Client: My target is the CS domain of cysteine and histidine-rich domain-containing protein 1 from Caenorhabditis elegans: VSKFREDWFSSNGFVTINVYCRGALPETANIVSDGHTVRVSMKHGFGNASVDLDYDLWDEVIPEESRVVIGERKVEISLKQKHGTGWPRLK

The starting antibody Fv is: VH: QVQLQESGPGLVKPSQTLSLTCSFSGFSLSTEGYSAGWIRQPSGKGLEWLAHINRRDYKNYNPSLKSRLTISKDTSKNQVSLKITSVTAADTAVYFCARIRNAYFYFDSWGQGTLVTVSS VL: DIQMTQSTSSLSASVGDRVTITCRASQSIYLDLNWYQQKPGKAVKLLIYWTSNLQSGVPSRFSGSGSGTDYTLTISSLQQEDFATYFCQQARSFPLTFGQGTKLEIK

The predicted pose of the binder on its target:
């Protein structure tokens, strides 16, 4: 269960999850996926706290074409859909 | 308390198909956040991840063996199976099934292992 | 593929010793490192996940640390039951890969 507010949408063959976590440290960000499950981990709070975000996704993604972008006020997780169809829900 | 039990043929002839089954108790293969998978260990050697399958039947295979591996599950029997085709002596190993926590892809429960020997 | 190297294949220590086992990844793995204990004839046991998180039921004398490519498992006061082989495993990318193991022998 995520402690942070999030939203998601899909566009152009990607599912994007915005996680509203301020102060995440880009050099600590990591994404691991087997194609249906995604874990994003990072540190924040000057390295004193860890964040783990788990997604057991609705459909398959391509991890090698997926990325995590750390901003000042949010973390953006862009997941490349294997099948470019709309998802009725994220999980 | 989760328990895993491997079942296998013991002895398999070269070129045949090796079939393994893992039975789970105290844990449902439908549980969110977990996968089930297989690891092998040749005698006196290290551990090699082979494949895993999650609750939605997504499958992931070690690419070095992918053309020879098939993983499947039977949710009604709470079992996971692995087939390895065209076996050779290099496939002789102890085969473990394990539960995988998807969050960190660690193997948090393992079976005792079953030895499979490939021999004429 | 990410290769995991445990440079020490075997080491001997006495009960009460502080023991450190090292593991090196062929590239940065960002704390995605797990440790396991294997005893002959027994199921493999998870000790530590994500570098430093102690698995439930594992004695507190076990700890893990590291970053980047270099990771360690420490046993602060070695006990008789700690005779075993220890494996590291990276969870950064697939295929999941293990170190070749470090056999710890009690003197």
């Amino acid at each position: 269960v995520s402690k942070f507010r999030e939203d998601w949408f899909s566009s152009n063959g990607f599912v994007t999850i915005n996680v509203y976590c301020r102060g995440a440290l880009p050099e600590t960000a990591n994404i691991v996926s087997d194609g249906h499950t995604v874990r994003v981990s990072m540190k924040h709070g000057f390295g004193n706290a860890s964040v783990d975000l788990d997604y057991d996704l609705w459909d398959e993604v391509i991890p090698e074409e997926s990325r995590v972008v750390i901003g000042e006020r949010k973390v953006e997780i862009s997941l490349k859909q294997k099948h470019g169809t709309g998802w009725p829900r994220l999980k | 308390q989760v328990q895993l039990q491997e079942s296998g043929p013991g002895l398999v002839k070269p070129s045949q198909t090796l079939s393994l089954t893992c039975s789970f108790s105290g844990f449902s293969l439908s549980t969110e956040g977990y996968s089930a998978g297989w690891i092998r260990q040749p005698s006196g050697k290290g551990l090699e991840w082979l494949a895993h399958i999650n609750r939605r039947d997504y499958k992931n295979y070690n690419p070095s063996l992918k053309s020879r591996l098939t993983i499947s599950k039977d949710t009604s029997k709470n079992q996971v199976s692995l087939k390895i085709t065209s076996v050779t002596a290099a496939d002789t190993a102890v085969y473990f099934c394990a539960r995988i926590r998807n969050a960190y892809f660690y193997f948090d429960s393992w079976g005792q292992g079953t030895l499979v020997t490939v021999s004429s | 593929d990410i290769q995991m190297t445990q440079s020490t294949s075997s080491l001997s220590a006495s009960v009460g010793d502080r023991v450190t086992i090292t593991c090196r990844a062929s590239q940065s793995i960002y704390l995605d490192l797990n440790w396991y204990q294997q005893k002959p004839g027994k199921a493999v046991k998870l000790l530590i996940y994500w570098t430093s998180n102690l698995q439930s039921g594992v004695p507190s004398r076990f700890s893990g640390s590291g970053s980047g490519t270099d990771y360690t498992l420490t046993i602060s006061s070695l006990q008789q039951e700690d005779f075993a082989t220890y494996f590291c495993q990276q969870a950064r990318s697939f295929p999941l890969t293990f170190g070749q193991g470090t056999k710890l022998e009690i003197k």

How does it sit on the target?

Consultant: It has no dependable placement. All structures and binding effects here are computed, and none of these antibodies has been made or measured. H: and L: mark the heavy and light chains, and target residues have no prefix. Numbering runs sequentially along each chain, without an antibody scheme.

Client: What does H:F105R in CDR-H3 do?

Consultant: It ranks lower than the start, which remains the baseline, our best design so far. An aromatic ring gives way to a positive charge, but neither version docks reliably, so contacts cannot explain the drop.

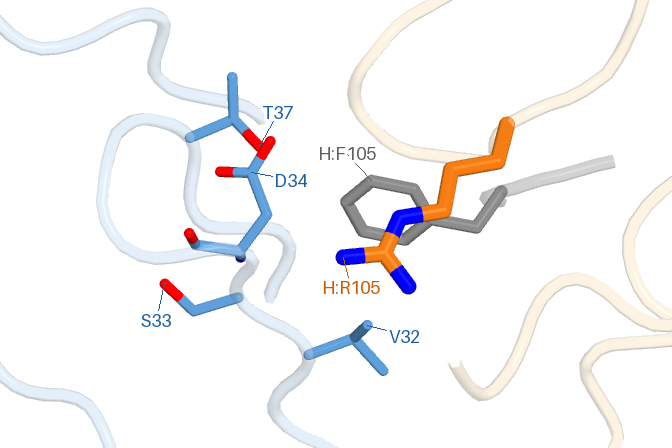
H:F105R is shown with the old side chain gray, the new one orange, and target Val32, Ser33, Asp34 and Thr37 blue. Throughout, dashed lines are the polar contacts of just the one model drawn; a bond that most other predictions lack is treated as absent in the text.

Client: And H:Y58R in CDR-H2 with L:D32N in CDR-L1?

Consultant: The pair ranks higher and becomes the baseline. A defined pose emerges, with H:Arg58 resting against and hydrogen-bonding to His36 in a target loop, and L:Asn32 hydrogen-bonding to Arg39 on a strand. Either substitution, or both, could be responsible.

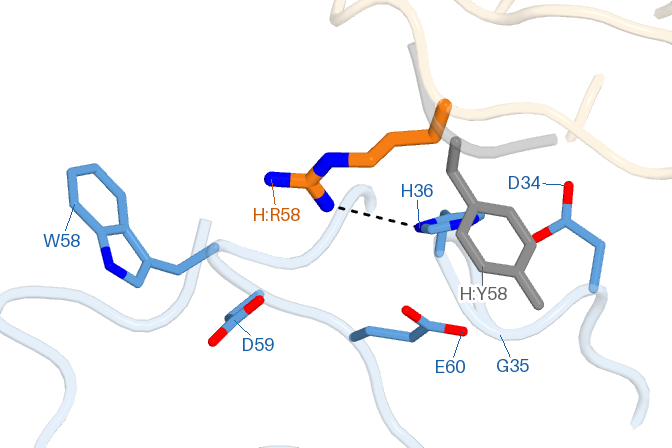
H:Y58R appears with target Asp34, His36, Trp58 and Asp59.

Client: What about H:Y104G in CDR-H3?

Consultant: It ranks about level, so tyrosine stays. H:Tyr104 lies against Arg39 and Asp52 and hydrogen-bonds to the latter, whereas glycine only grazes Arg39. New hydrogen bonds, from H:Arg56 to His36 and from H:Arg58 to the Asp34 backbone, may compensate.

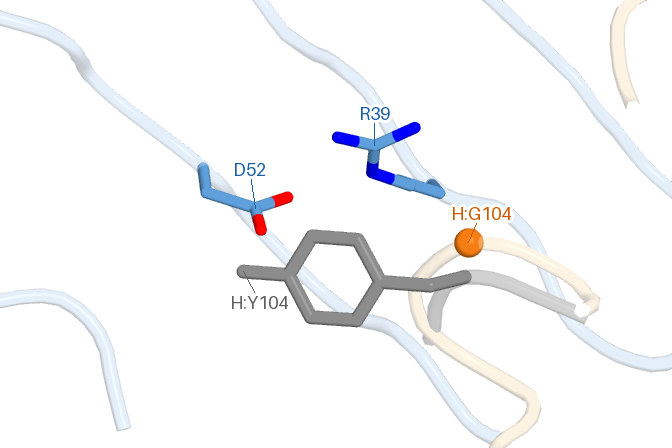
H:Y104G is drawn beside target Arg39 and Asp52.

Client: How does H:R55Y in CDR-H2 fare?

Consultant: The ranking hardly moves, and arginine is retained. Its salt bridge to Asp56 becomes a hydrogen bond plus packing, while a few other contacts shift. A neutral hydrogen-bond donor apparently serves this carboxylate about as well.

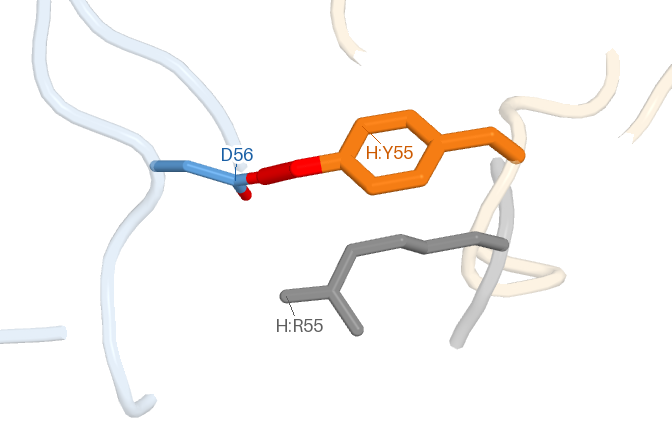
H:R55Y is shown with target Asp56.

Client: Suppose CDR-H3 takes both H:Y104M and H:F105R?

Consultant: That design ranks far lower and has no reliable pose. Besides the tyrosine's contacts, it gives up the packing of H:Phe105 on Val32, Ser33 and Asp34. Arginine may suit that partly nonpolar patch poorly, though its effect is not separated from methionine's.

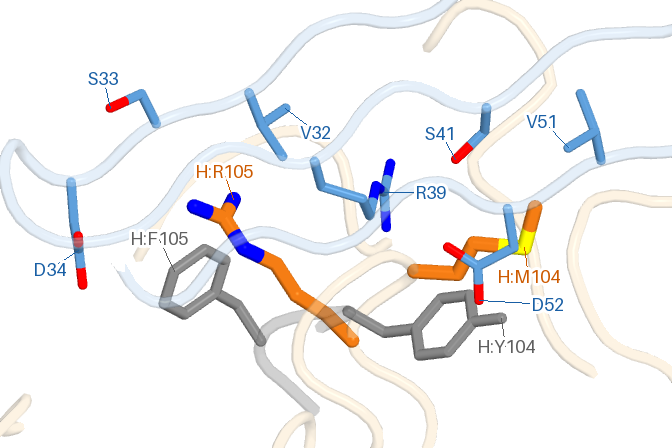
H:Y104M and H:F105R appear with target Val32, Ser33, Asp34, Arg39 and Asp52.

Client: And L:N32G with L:A91D in CDR-L3?

Consultant: These also rank far lower, and the placement becomes uncertain. Glycine removes the amide that bonds to Arg39, while aspartate puts a charge where alanine brushes the hydrophobic Val32. Either could be costly.

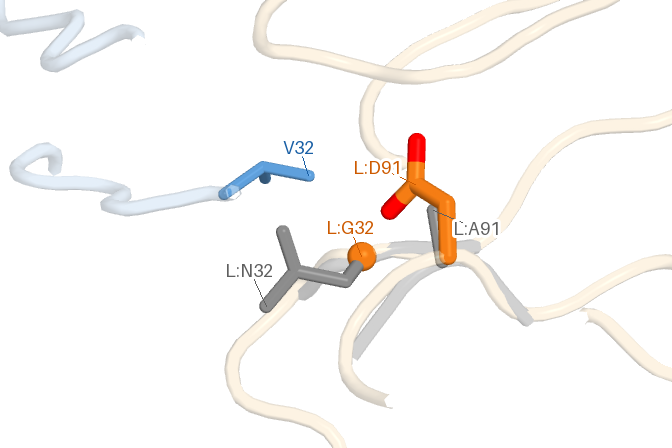
L:N32G and L:A91D are shown near target Val32, with the old binder laid onto the new pose.

Client: What happens with H:R55F and H:R58Q?

Consultant: The design ranks lower, without a trustworthy pose. Both arginines contact the target in the baseline, at Asp56 and His36 respectively. Phenylalanine lacks the hydroxyl that the tolerated tyrosine offers Asp56, which may matter, but the glutamine could contribute too.

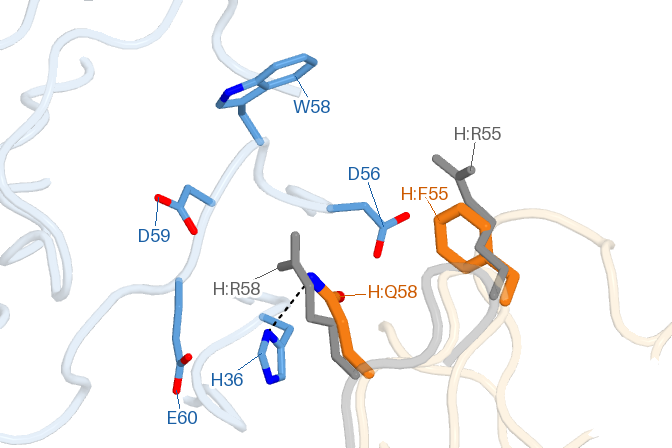
H:R55F and H:R58Q are drawn with target His36, Asp56 and Trp58.

Client: What if H:R58Y restores the original tyrosine?

Consultant: Reverting ranks lower. Without arginine's hydrogen bond and packing at His36, the pose is again unresolved, so L:Asn32 alone seems insufficient to settle it.

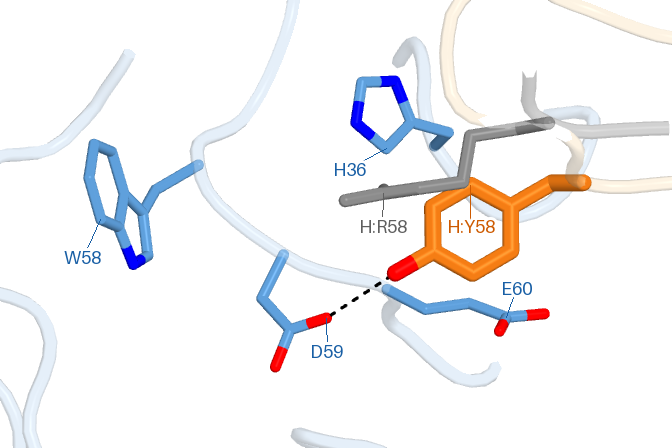
H:R58Y appears with target His36, Trp58, Asp59 and Glu60.

Client: How about H:N102A in CDR-H3 with L:R92K in CDR-L3?

Consultant: Together they rank higher, and both carry forward. Alanine gives up asparagine's packing on Thr37. Lysine keeps arginine's hydrogen bond to the Ile31 backbone and adds packing and a hydrogen bond at Asn30. The fuller contact with that strand may help, although neither substitution is isolated.

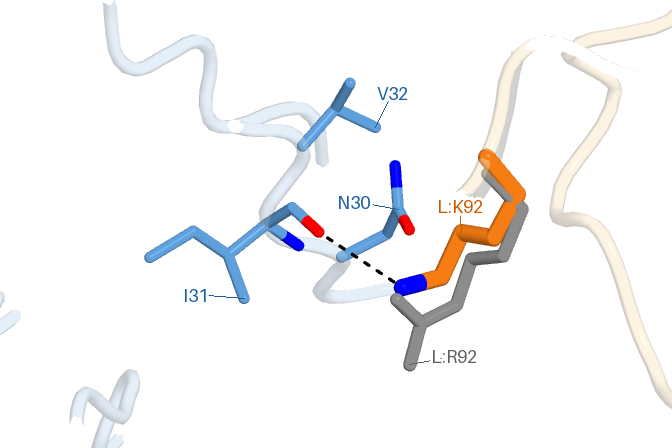
L:R92K is shown beside target Asn30, Ile31 and Val32.

Client: What do H:A103K and H:Y104H do in CDR-H3?

Consultant: They rank lower. Alanine's backbone hydrogen bond to Arg39 disappears, and lysine only skims Arg39, Asp52 and Asp54, forming no salt bridge. Histidine still meets Arg39 but loses Asp52, and L:Asn32 also loses its bond. Disrupting the network around Arg39 is a plausible cause.

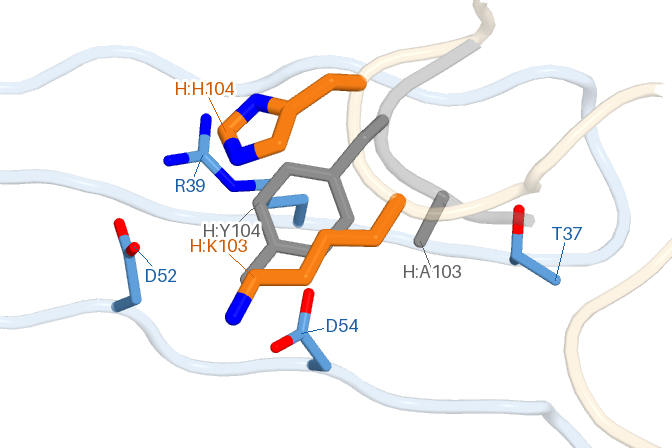
H:A103K and H:Y104H appear with target Thr37, Arg39, Asp52 and Asp54.

Client: And H:N60Y in CDR-H2 with L:K92Y?

Consultant: This probably ranks lower, so the baseline stands. H:Tyr60 keeps asparagine's bond to the Asp34 backbone and adds contacts through to His36. L:Tyr92 lies on Asn30 and Val32 without lysine's hydrogen bonds, and H:Arg56 loses its salt bridge to Asp56. Those polar losses may outweigh the gains.

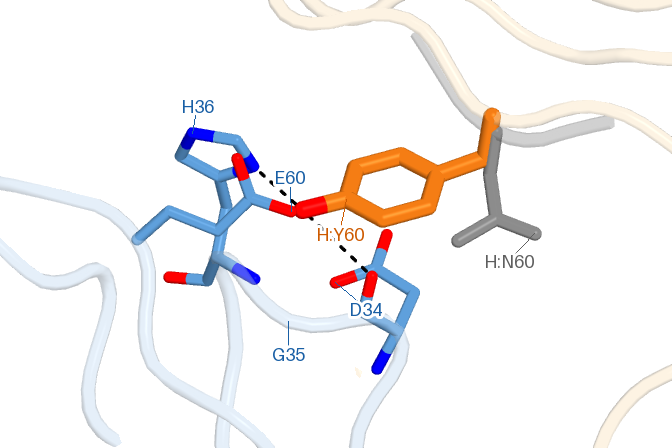
H:N60Y is drawn with target Asp34, Gly35, His36 and Glu60.

Client: What does L:W50G in CDR-L2 give?

Consultant: A design that ranks higher and becomes the baseline. Tryptophan leans on Asp52, while glycine makes no lasting contact, and H:Asn60 gains packing on Asp34. Removing a bulky ring beside a carboxylate may let the rest of the interface settle.

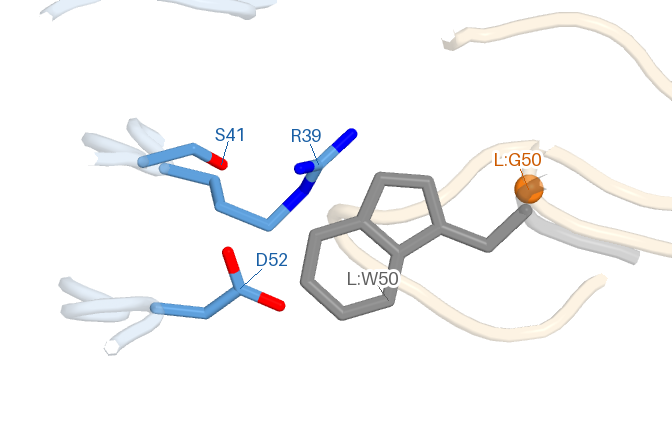
L:W50G is shown with target Arg39, Ser41 and Asp52.

Client: How do H:Y104E and L:N32V compare?

Consultant: They rank far lower. Glutamate touches Arg39 without a salt bridge and loses Asp52, which may repel it. Valine cannot reproduce asparagine's hydrogen bond to Arg39. The links from H:Ala103 to Arg39 and from H:Arg55 to Asp56 also vanish.

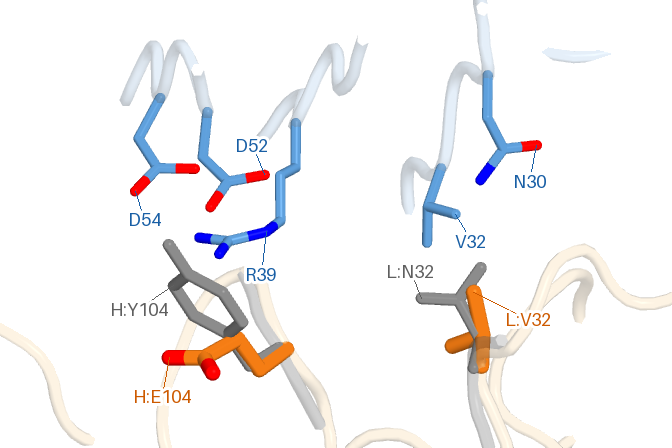
H:Y104E and L:N32V appear with target Asn30, Val32, Arg39 and Asp52.

Client: And L:N32Y alone?

Consultant: It ranks far lower. Tyrosine still hydrogen-bonds to Arg39, adding a bond to Ser41 and packing on Val32 and Arg39. However, H:Ala103 loses its bond to Arg39, H:Tyr104 loses its bond to Asp52, and H:Glu32 approaches the like-charged Asp56. The larger ring seems to gain contacts at the heavy chain's expense.

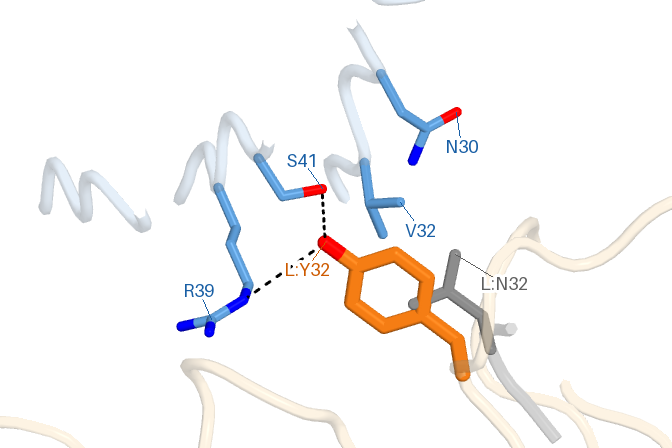
L:N32Y is drawn with target Asn30, Val32, Arg39 and Ser41.

Client: What about H:Y104L with L:K92R?

Consultant: That pair ranks far lower too. Arginine matches lysine's contacts, while leucine keeps Arg39 but loses Asp52. Like charges also draw together, H:Glu32 with Asp56 and H:Arg56 with Arg89. Since glycine is tolerated at H:104 in an earlier baseline, these wider shifts may matter more than losing Asp52.

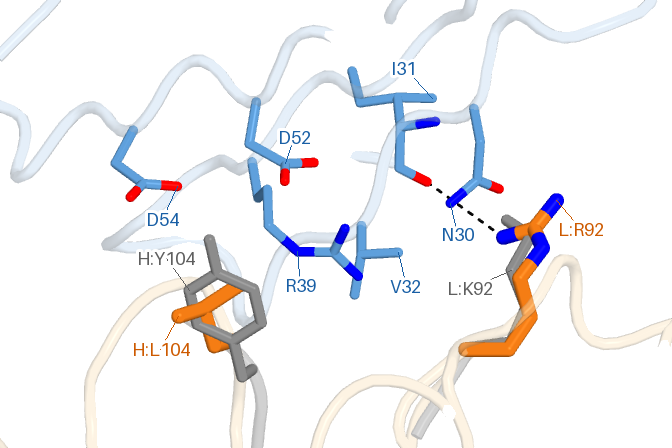
H:Y104L and L:K92R appear with target Asn30, Ile31, Arg39 and Asp52.

Client: How does H:R58Q do by itself?

Consultant: It ranks slightly higher and is kept. Glutamine preserves the packing on His36 but drops arginine's bond to the Trp58 backbone, and L:Lys92 loses its bond to Asn30. The contacts do not explain the small gain. It does hint that H:R55F is the liability in the earlier pairing, though the baseline differs.

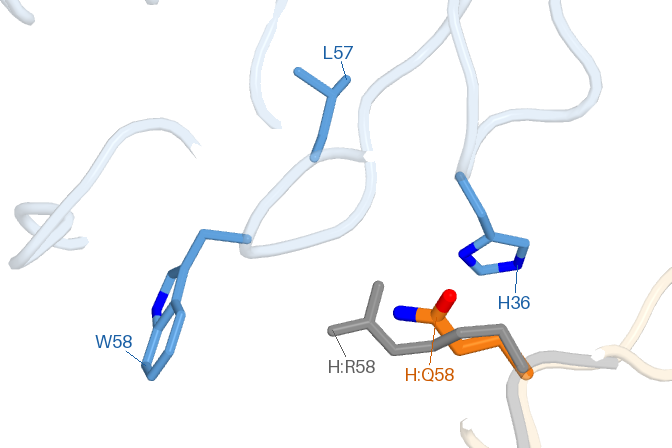
H:R58Q is shown beside target His36, Leu57 and Trp58.

Client: And H:K59V in CDR-H2 with L:A91W?

Consultant: The combination ranks far lower. Valine loses lysine's backbone hydrogen bond to His36. Tryptophan presses on Val32 and Arg39, where alanine only brushes Val32, and the bonds from H:Ala103 to Arg39 and H:Tyr104 to Asp52 disappear. This resembles L:N32Y and suggests crowding, though valine may share the blame.

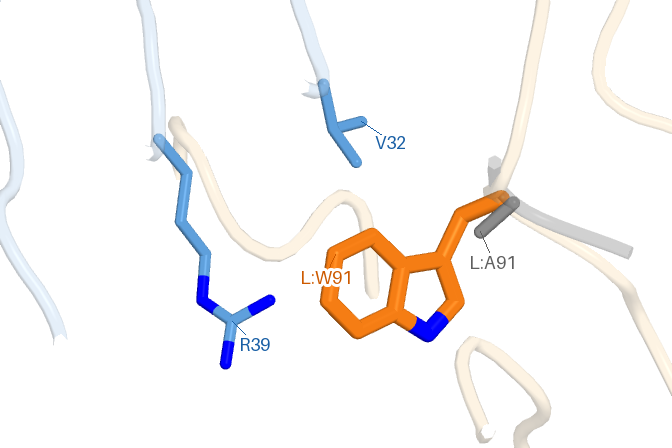
L:A91W is drawn with target Val32 and Arg39.

Client: Which design comes out best overall?

Consultant: The one carrying H:Y58Q, H:N102A, L:D32N, L:W50G and L:R92K relative to the start: VH: QVQLQESGPGLVKPSQTLSLTCSFSGFSLSTEGYSAGWIRQPSGKGLEWLAHINRRDQKNYNPSLKSRLTISKDTSKNQVSLKITSVTAADTAVYFCARIRAAYFYFDSWGQGTLVTVSS VL: DIQMTQSTSSLSASVGDRVTITCRASQSIYLNLNWYQQKPGKAVKLLIYGTSNLQSGVPSRFSGSGSGTDYTLTISSLQQEDFATYFCQQAKSFPLTFGQGTKLEIK

It ranks far higher than the starting design, and its interface is predicted with moderate confidence.

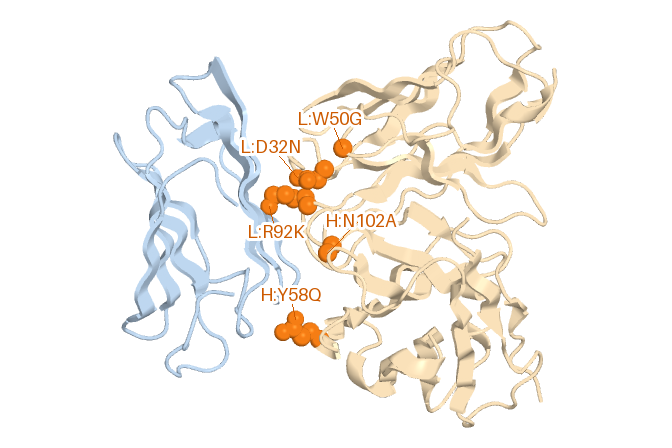
The whole complex shows the target in pale blue, the binder in pale orange, and side chains that differ from the start as orange spheres.

Client: So what does this target want from a binder?

Consultant: The predictions favor polar contacts from CDR-H2 to the target's loops. H:Arg55 and H:Arg56 form salt bridges with Asp56, although tyrosine also serves at H:55. H:His52 and H:Asn60 hydrogen-bond to Asp34, and the H:Lys59 backbone to His36. For packing against His36, H:58 prefers glutamine slightly over arginine, and arginine over tyrosine.

On the strands, they favor holding Arg39 with the compact amide of L:Asn32 and the backbone of H:Ala103. H:Tyr104 spans Arg39 and Asp52, though glycine's level result suggests it is not essential. L:Lys92 reaches Asn30 and the Ile31 backbone, and the aromatic rings of H:Phe105, L:Phe94 and L:Tyr30 cover the stretch from Asn30 to Asp34.

They disfavor bulky rings at L:32 and L:50, and possibly bulk or charge at L:91. Arginine at H:105 and shifts that bring H:Glu32 near Asp56 also look best avoided. For predicted binding, preserving the hydrogen bonds around Arg39 appears to matter more than adding contact there.